The binder covers a helical face of a bacterial four helix bundle protein, where nonpolar patches lie among charged and polar side chains. It is an 88-residue minibinder that meets this face with a helix, several strands and their loops. Every structure and outcome here is computed, not measured.

Target sequence: MRVKTHKDLDIWKEGIEIVTTVYELTKTFPDFEKYGLTSQMQRAAVSIPSNIAEGAARNSKKEFIQFIYVALGSLSELETLLIISKKLNYLSDERYKLINNKIVDLRKKMLNFLKYLREKCELK

Starting binder: GKKMAEKLAKEIYEELVKFYEKAYGKELPEDSKIKFSKLEISYGPLSDDYGFAVKFKFEDDLAIMTLTFYFKKDGTLKKVEKEVKLKD

The predicted pose of the binder on its target:
Amino acid sequence: MRVKTHKDLDIWKEGIEIVTTVYELTKTFPDFEKYGLTSQMQRAAVSIPSNIAEGAARNSKKEFIQFIYVALGSLSELETLLIISKKLNYLSDERYKLINNKIVDLRKKMLNFLKYLREKCELK
Amino acid sequence: GKKMAEKLAKEIYEELVKFYEKAYGKELPEDSKIKFSKLEISYGPLSDDYGFAVKFKFEDDLAIMTLTFYFKKDGTLKKVEKEVKLKD
């Protein structure tokens, strides 16, 4: 099936789900983190679907690939911030595991999507 | 001072290495070729805003992604730099 917009992409939809989950999780963070860890996590989360959408809007599969790697970087940033949040006891083990499972699933799908784009970009 | 910052940096670095080894080992698709590499830890004042940095490289046959995590002396994360370079 040909992808017509980013809204047709599972990786975009799951990226949005991660954004909403992060906003929900950070509601319970201390108020003094509002412009610190809370803000950083929300920005990292939003960057994931934003880069997917921007890549999908490009005319070039090579540019799309680059945006997917940037989104993977933002996913890794979010993973690190979640580890820090757990270390600070802002997240229970159960809530951490739930968001981490979503991230693991998304990373796998993004890597599979990169393989698909690579096959479409097999050019000399 | 320096000895305390080095100890904290190593603890954070080791925790992230353990996490990324799991994430880019056991949890990758079977035919994924992203390799995780540890690059460096930098100690002491790197700027007015942070006391140490840890850097990681994620690489496959298409791209190199480098993440640098900048921490304040007390171990709070200040900034992340993300760089992506396509090979070719």

Swaps are always in the binder, and residues belong to the binder unless marked as the target's. Each variant is built on and compared with the best design so far, initially the starting binder.

## Variant 1

Pro29 rests on target Lys108, and Phe69 on target Thr80. Would p.Pro29Trp + p.Phe69Tyr strengthen the binder's grip?

Prediction: No, it should weaken it. Trp29 lies against target Leu111 instead, and Tyr69 adds a hydrogen bond to target Thr80. That bond may not repay burying a hydroxyl or losing the loop's rigid proline.

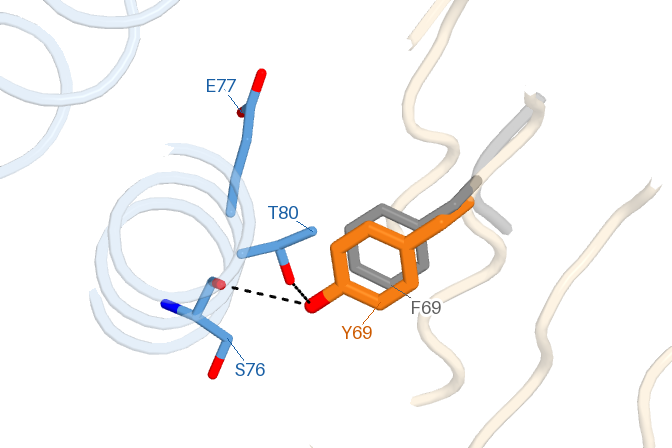
The p.Phe69Tyr swap near target Ser76, Glu77 and Thr80, with the old side chain gray, the new one orange and target residues blue. Only one of the repeated predictions is pictured each time, with dashes for its possible hydrogen bonds; the discussion ignores those that don't recur across predictions.

## Variant 2

Asp61 forms a salt bridge with target Arg118, while Leu86 touches target Gln66 and Tyr69. Would p.Asp61Trp + p.Leu86Gln hurt binding?

Prediction: Yes, it is predicted to hurt badly. No reliable bound arrangement emerges. Losing the charge pair, the nonpolar contact or both could be responsible.

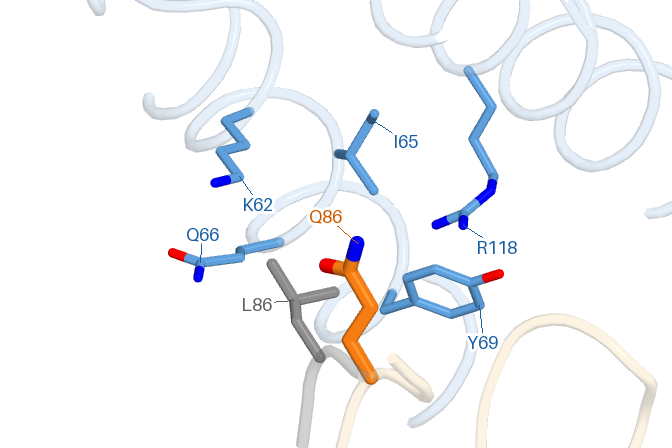
The p.Leu86Gln swap near target Gln66 and Tyr69.

## Variant 3

Asp31 pairs with target Lys115, and Lys82 with target Glu77. Does p.Asp31Trp + p.Lys82Asn weaken or strengthen the grip?

Prediction: It greatly weakens the modelled grip. The binder cannot be placed with confidence, perhaps because two salt bridges disappear together.

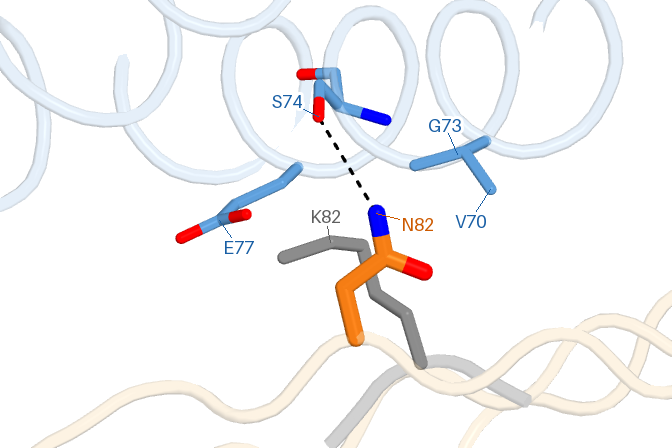
The p.Lys82Asn swap near target Gly73, Ser74 and Glu77.

## Variant 4

Leu62 sits against target Tyr69 and Arg118, and Leu67 against target Ser76. What is the call on p.Leu62Val + p.Leu67Met: keep, cut or indifferent?

Prediction: Cut; computed binding worsens. Both positions retain their partners and Met67 also reaches target Glu77, so the contacts do not explain the loss.

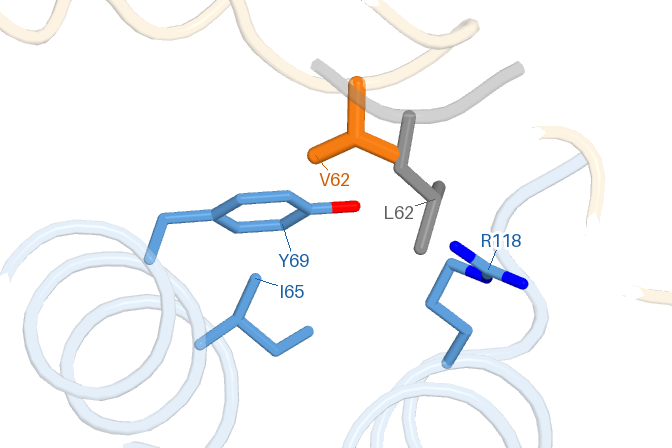
The p.Leu62Val swap near target Ile65, Tyr69 and Arg118.

## Variant 5

Loop residue Glu27 touches target Val104, and strand residue Phe69 touches target Thr80. Is p.Glu27Asn + p.Phe69Trp best labelled gain, loss or neutral?

Prediction: Loss, and a large one is expected. The complex becomes too uncertain to read. Tryptophan may be too bulky here, though neither swap is tested alone.

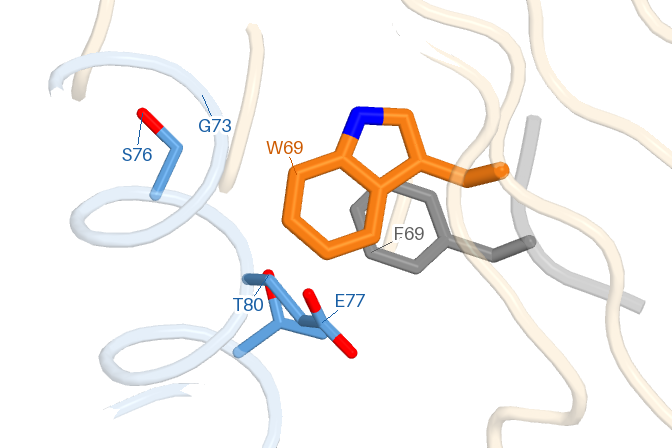
The p.Phe69Trp swap near target Ser76, Glu77 and Thr80.

## Variant 6

Helix residue Ala23 only grazes target Arg107, as strand residue Lys78 does target Gln40. Would p.Ala23Ser + p.Lys78Tyr be a gain or a loss?

Prediction: A large predicted gain, and both swaps carry forward. Ser23 hydrogen bonds to target Arg107 and the backbone of target Val104, while Tyr78 makes little contact. A small hydroxyl anchored against the target helix is the likelier cause, although the swaps are not separated.

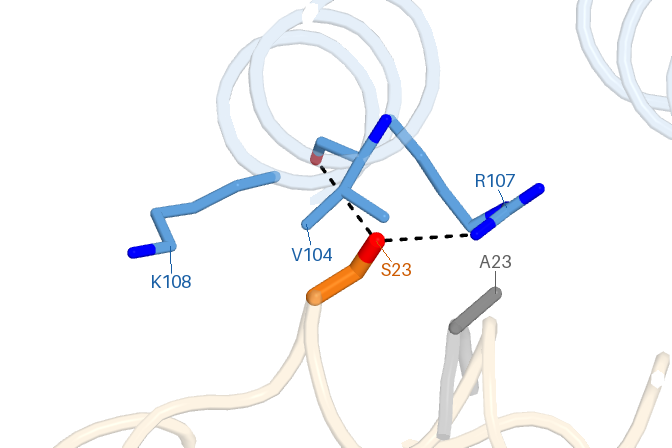
The p.Ala23Ser swap near target Val104, Arg107 and Lys108, with the old binder overlaid on the new pose.

## Variant 7

Phe19 lies against target Glu79, Ile83, Tyr96 and Asn100; Val17 and Ser47 have no lasting target contact. Would p.Val17Lys + p.Phe19Asn + p.Ser47Gly strengthen the grip?

Prediction: Yes, modelled binding strengthens, and all three carry forward. Asn19 hydrogen bonds to target Glu79 and Asn100, and Glu15 gains a bond to target Tyr96. An amide plausibly suits this polar patch better than a ring, though Lys17 and Gly47 could help indirectly.

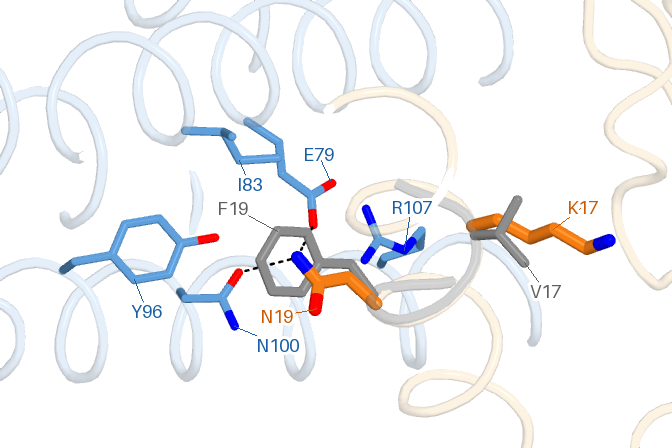
The p.Val17Lys + p.Phe19Asn swaps, shown with target Glu79, Tyr96 and Asn100.

## Variant 8

Loop residues Ser37 and Leu39 make no steady contact with the target. Would p.Ser37Pro + p.Leu39Pro hurt binding?

Prediction: No, little effect is expected, and the pair is not kept. Neither proline engages the target, which may explain the tolerance.

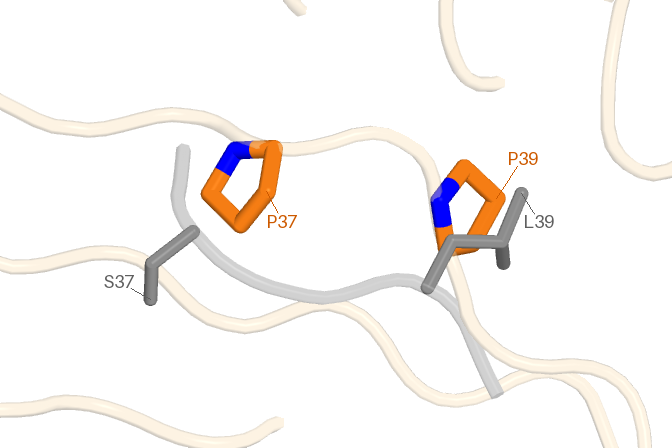
The p.Ser37Pro + p.Leu39Pro swaps, with no target residue close enough to draw.

## Variant 9

Loop residue Gly25 lacks a steady target partner, and Lys79 just brushes target Gln40. Does p.Gly25Ser + p.Lys79His weaken or strengthen the grip?

Prediction: Neither; the computed grip is essentially unchanged, and the pair is dropped. Ser25 hydrogen bonds to target Asn112, while His79 has no lasting contact. The new bond may merely replace one with water.

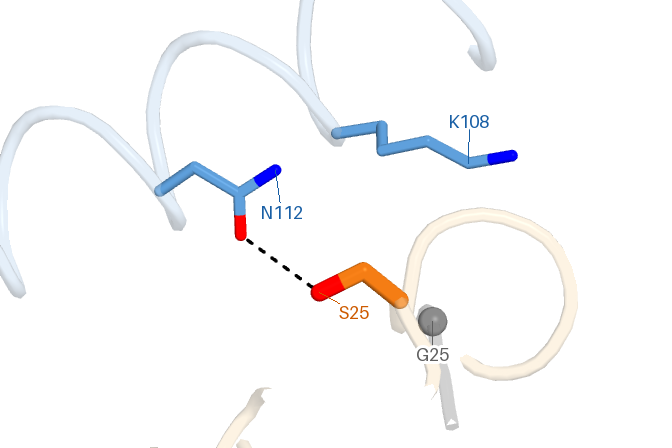
The p.Gly25Ser swap near target Lys108 and Asn112.

## Variant 10

Glu15 touches target Ile83, pairs with target Lys86 and hydrogen bonds to target Tyr96; Leu77 rests on target Gln40. Is p.Glu15Leu + p.Leu77Lys a keep, a cut or indifferent?

Prediction: Cut; predicted binding worsens sharply. Leu15 retains only target Ile83, Lys77 loses contact, and the binder shifts. Both original residues may help hold it in position.

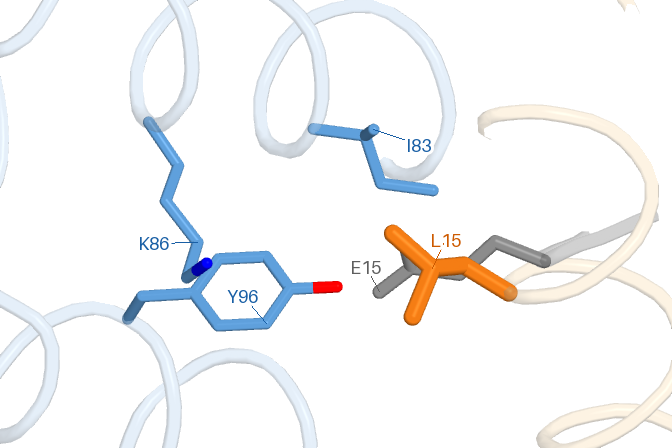
The p.Glu15Leu swap near target Ile83, Lys86 and Tyr96.

## Variant 11

Glu11 forms a salt bridge with target Lys87, and Ser23 bonds to target Val104 and Arg107. Does p.Glu11Arg + p.Ser23Arg count as gain, loss or neutral?

Prediction: Loss, by a wide computed margin. Arg11 has no partner. Arg23 finds target Glu79 and Asn100 but brings positive charge close to target Arg107. Repulsion and the lost bonds probably outweigh the new contacts.

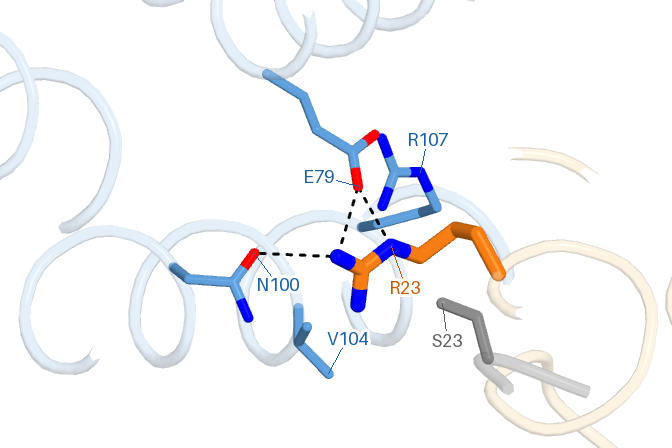
The p.Ser23Arg swap near target Glu79, Asn100 and Arg107, with the old binder overlaid on the new pose.

## Variant 12

Leu16 leans on target Glu79, and Asp31 now skims target Arg118. Would p.Leu16Ile + p.Asp31Asn be a gain or a loss?

Prediction: Neither is expected, so the best design so far stands. Ile16 adds contact with target Thr80, and the Asn31 backbone bonds to target Arg118. Both swaps preserve size, which may be why they matter little.

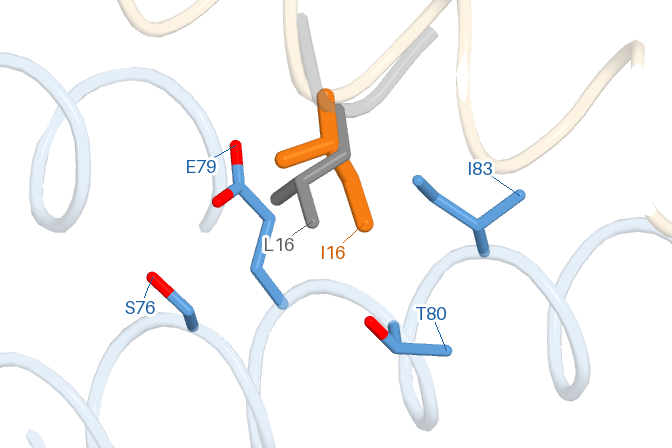
The p.Leu16Ile swap near target Glu79, Thr80 and Ile83.

## Variant 13

Asn19 hydrogen bonds to target Glu79 and Asn100, and Tyr20 to target Ser76. Would p.Asn19Tyr + p.Tyr20Trp strengthen the grip?

Prediction: No, the modelled grip is much weaker. Tyr19 keeps those two bonds but loses a backbone bond to target Arg107, and Trp20 touches target Ser76 without bonding. Contacts earlier in the helix also vanish, suggesting that the larger rings unseat it.

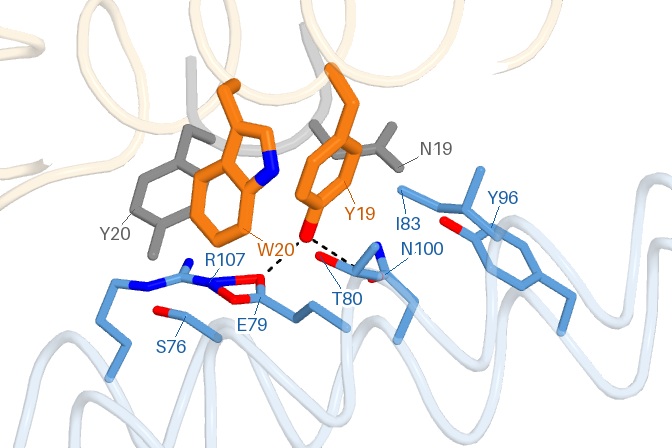
The p.Asn19Tyr + p.Tyr20Trp swaps near target Ser76, Glu79 and Asn100, with the old binder overlaid on the new pose.

## Variant 14

Tyr20 bonds to target Ser76, and Ser23 to target Val104 and Arg107; Glu21 has no steady partner. Would p.Tyr20Phe + p.Glu21Asn + p.Ser23Phe hurt binding?

Prediction: Yes, it is predicted to hurt severely. Phe20 touches target Arg107, and Phe23 touches target Val104, Lys108 and Leu111. Nonpolar contact apparently cannot replace the bonds of the two missing hydroxyls.

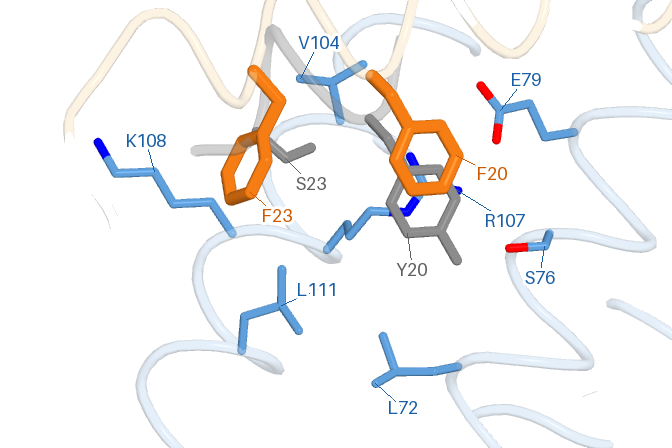
The p.Tyr20Phe + p.Ser23Phe swaps near target Ser76, Val104 and Arg107.

## Variant 15

Phe36 and Leu39 sit in a loop, neither in steady contact with the target. Does p.Phe36Ile + p.Leu39Pro weaken or strengthen the grip?

Prediction: It strengthens the predicted grip, and both swaps carry forward. Neither new residue engages the target, so contacts do not explain the gain. An effect on loop shape is possible.

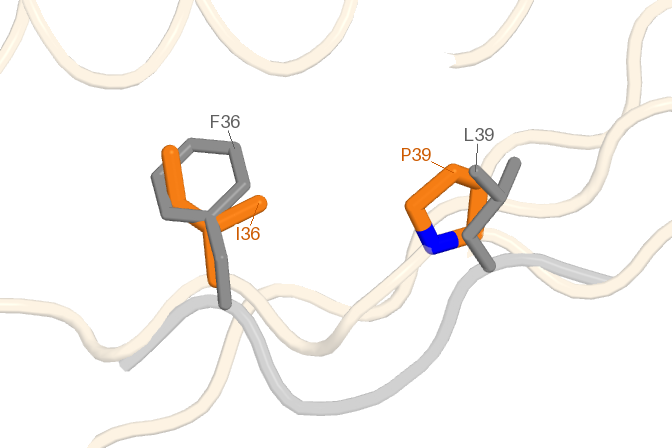
The p.Phe36Ile + p.Leu39Pro swaps, with no target residue close enough to draw.

## Variant 16

Lys22 touches target Val104, and Leu62 touches target Tyr69 and Arg118. What is the call on p.Lys22Met + p.Leu62Lys: keep, cut or indifferent?

Prediction: Indifferent; computed binding is flat, and neither is retained. Both keep their partners, probably because long side chains offer similar packing whether charged or not.

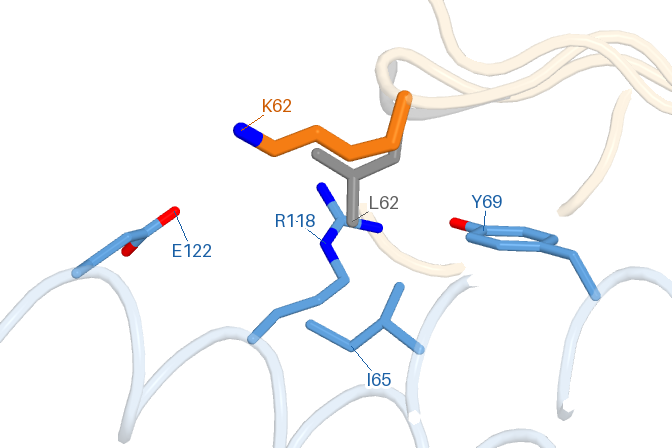
The p.Leu62Lys swap near target Tyr69, Arg118 and Glu122.

## Variant 17

The Asp31 backbone bonds to target Arg118, and Met65 lies on target Tyr69 and Leu72. Which label fits p.Asp31Ser + p.Met65Phe: gain, loss or neutral?

Prediction: Neutral as modelled, so the pair is left behind. Ser31 keeps the backbone bond, which needs no particular side chain. Phe65 covers target Leu72 and Gly73, seemingly an even trade.

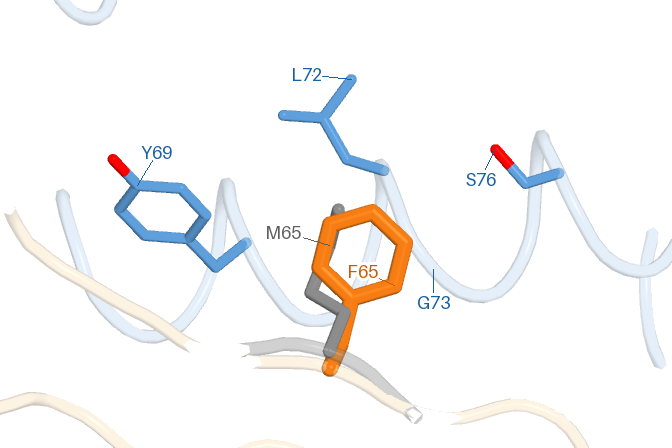
The p.Met65Phe swap near target Tyr69, Leu72 and Gly73.

## Variant 18

Ser23 bonds to target Val104 and Arg107, Leu62 touches target Tyr69 and Arg118, and Phe71 meets target Ile84. Would p.Ser23Asp + p.Leu62Lys + p.Phe71Ile be a gain or a loss?

Prediction: A large predicted loss. Asp23 and Ile71 both lose contact, although Lys62 adds a salt bridge to target Glu122. Since Lys62 is tolerated in variant 16, suspicion falls on the other two.

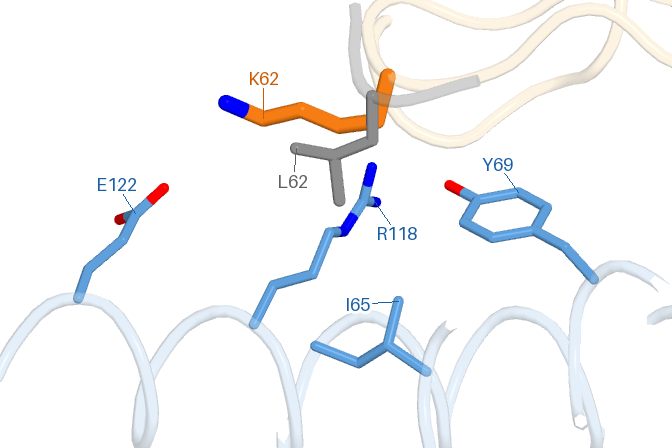
The p.Leu62Lys swap near target Ile65, Tyr69, Arg118 and Glu122.

## Variant 19

Asn19 bonds to target Glu79 and Asn100, Ser23 bonds to target Val104 and Arg107, and Leu77 touches target Gln40. Would p.Asn19Tyr + p.Ser23Ala + p.Leu77Ile strengthen the grip?

Prediction: No, weaker binding is expected. Tyr19 and Ala23 still touch the target but make no hydrogen bonds to it, and Ile77 moves to target Leu37. The missing bonds are the likeliest cause.

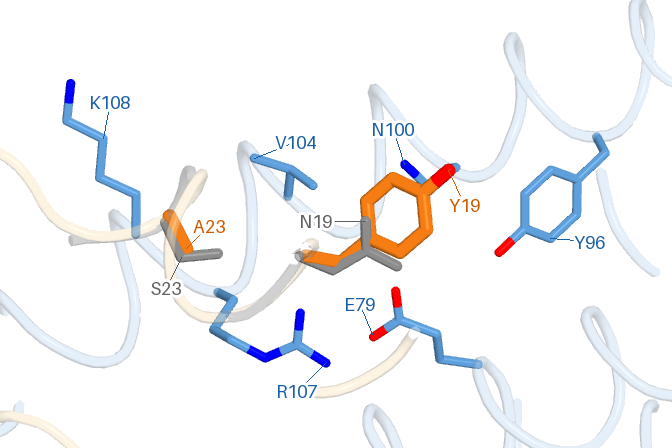
The p.Asn19Tyr + p.Ser23Ala swaps near target Glu79, Asn100, Val104 and Arg107.

## What the target wants

The best design overall is variant 15, predicted to bind far better than the start, with a confidently modelled interface. It carries p.Val17Lys + p.Phe19Asn + p.Ala23Ser + p.Phe36Ile + p.Leu39Pro + p.Ser47Gly + p.Lys78Tyr.

Final binder: GKKMAEKLAKEIYEELKKNYEKSYGKELPEDSKIKISKPEISYGPLGDDYGFAVKFKFEDDLAIMTLTFYFKKDGTLYKVEKEVKLKD

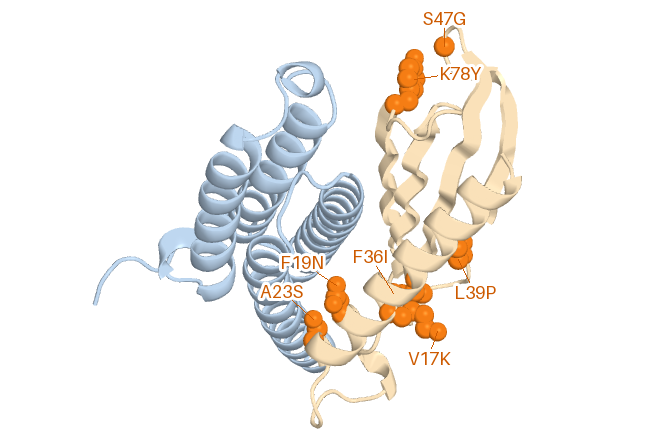
The final complex, with the target pale blue, the binder pale orange and side chains that differ from the start as orange spheres.

Because swaps always come in groups, individual roles are inferred. The predictions favor compact hydrogen bonding side chains on the binder helix: Asn19 facing target Glu79 and Asn100, and Ser23 facing target Val104 and Arg107. They also favor keeping the Tyr20 hydroxyl for target Ser76, Glu11 for target Lys87 and Glu15 for target Tyr96.

Along the strands and loops, they favor nonpolar packing, with Phe69 on target Thr80, Phe71 on target Ile84, Leu77 on target Gln40 and Leu86 on target Tyr69. Asp61 and Lys82 supply polar contacts to target Arg118 and Ser74, respectively. Positions 16, 22 and 65 appear more forgiving.

The predictions argue against bulky or charged residues at position 23, aromatic rings at 19, larger rings at 20 or 69, and giving up established hydrogen bonds or salt bridges for extra bulk.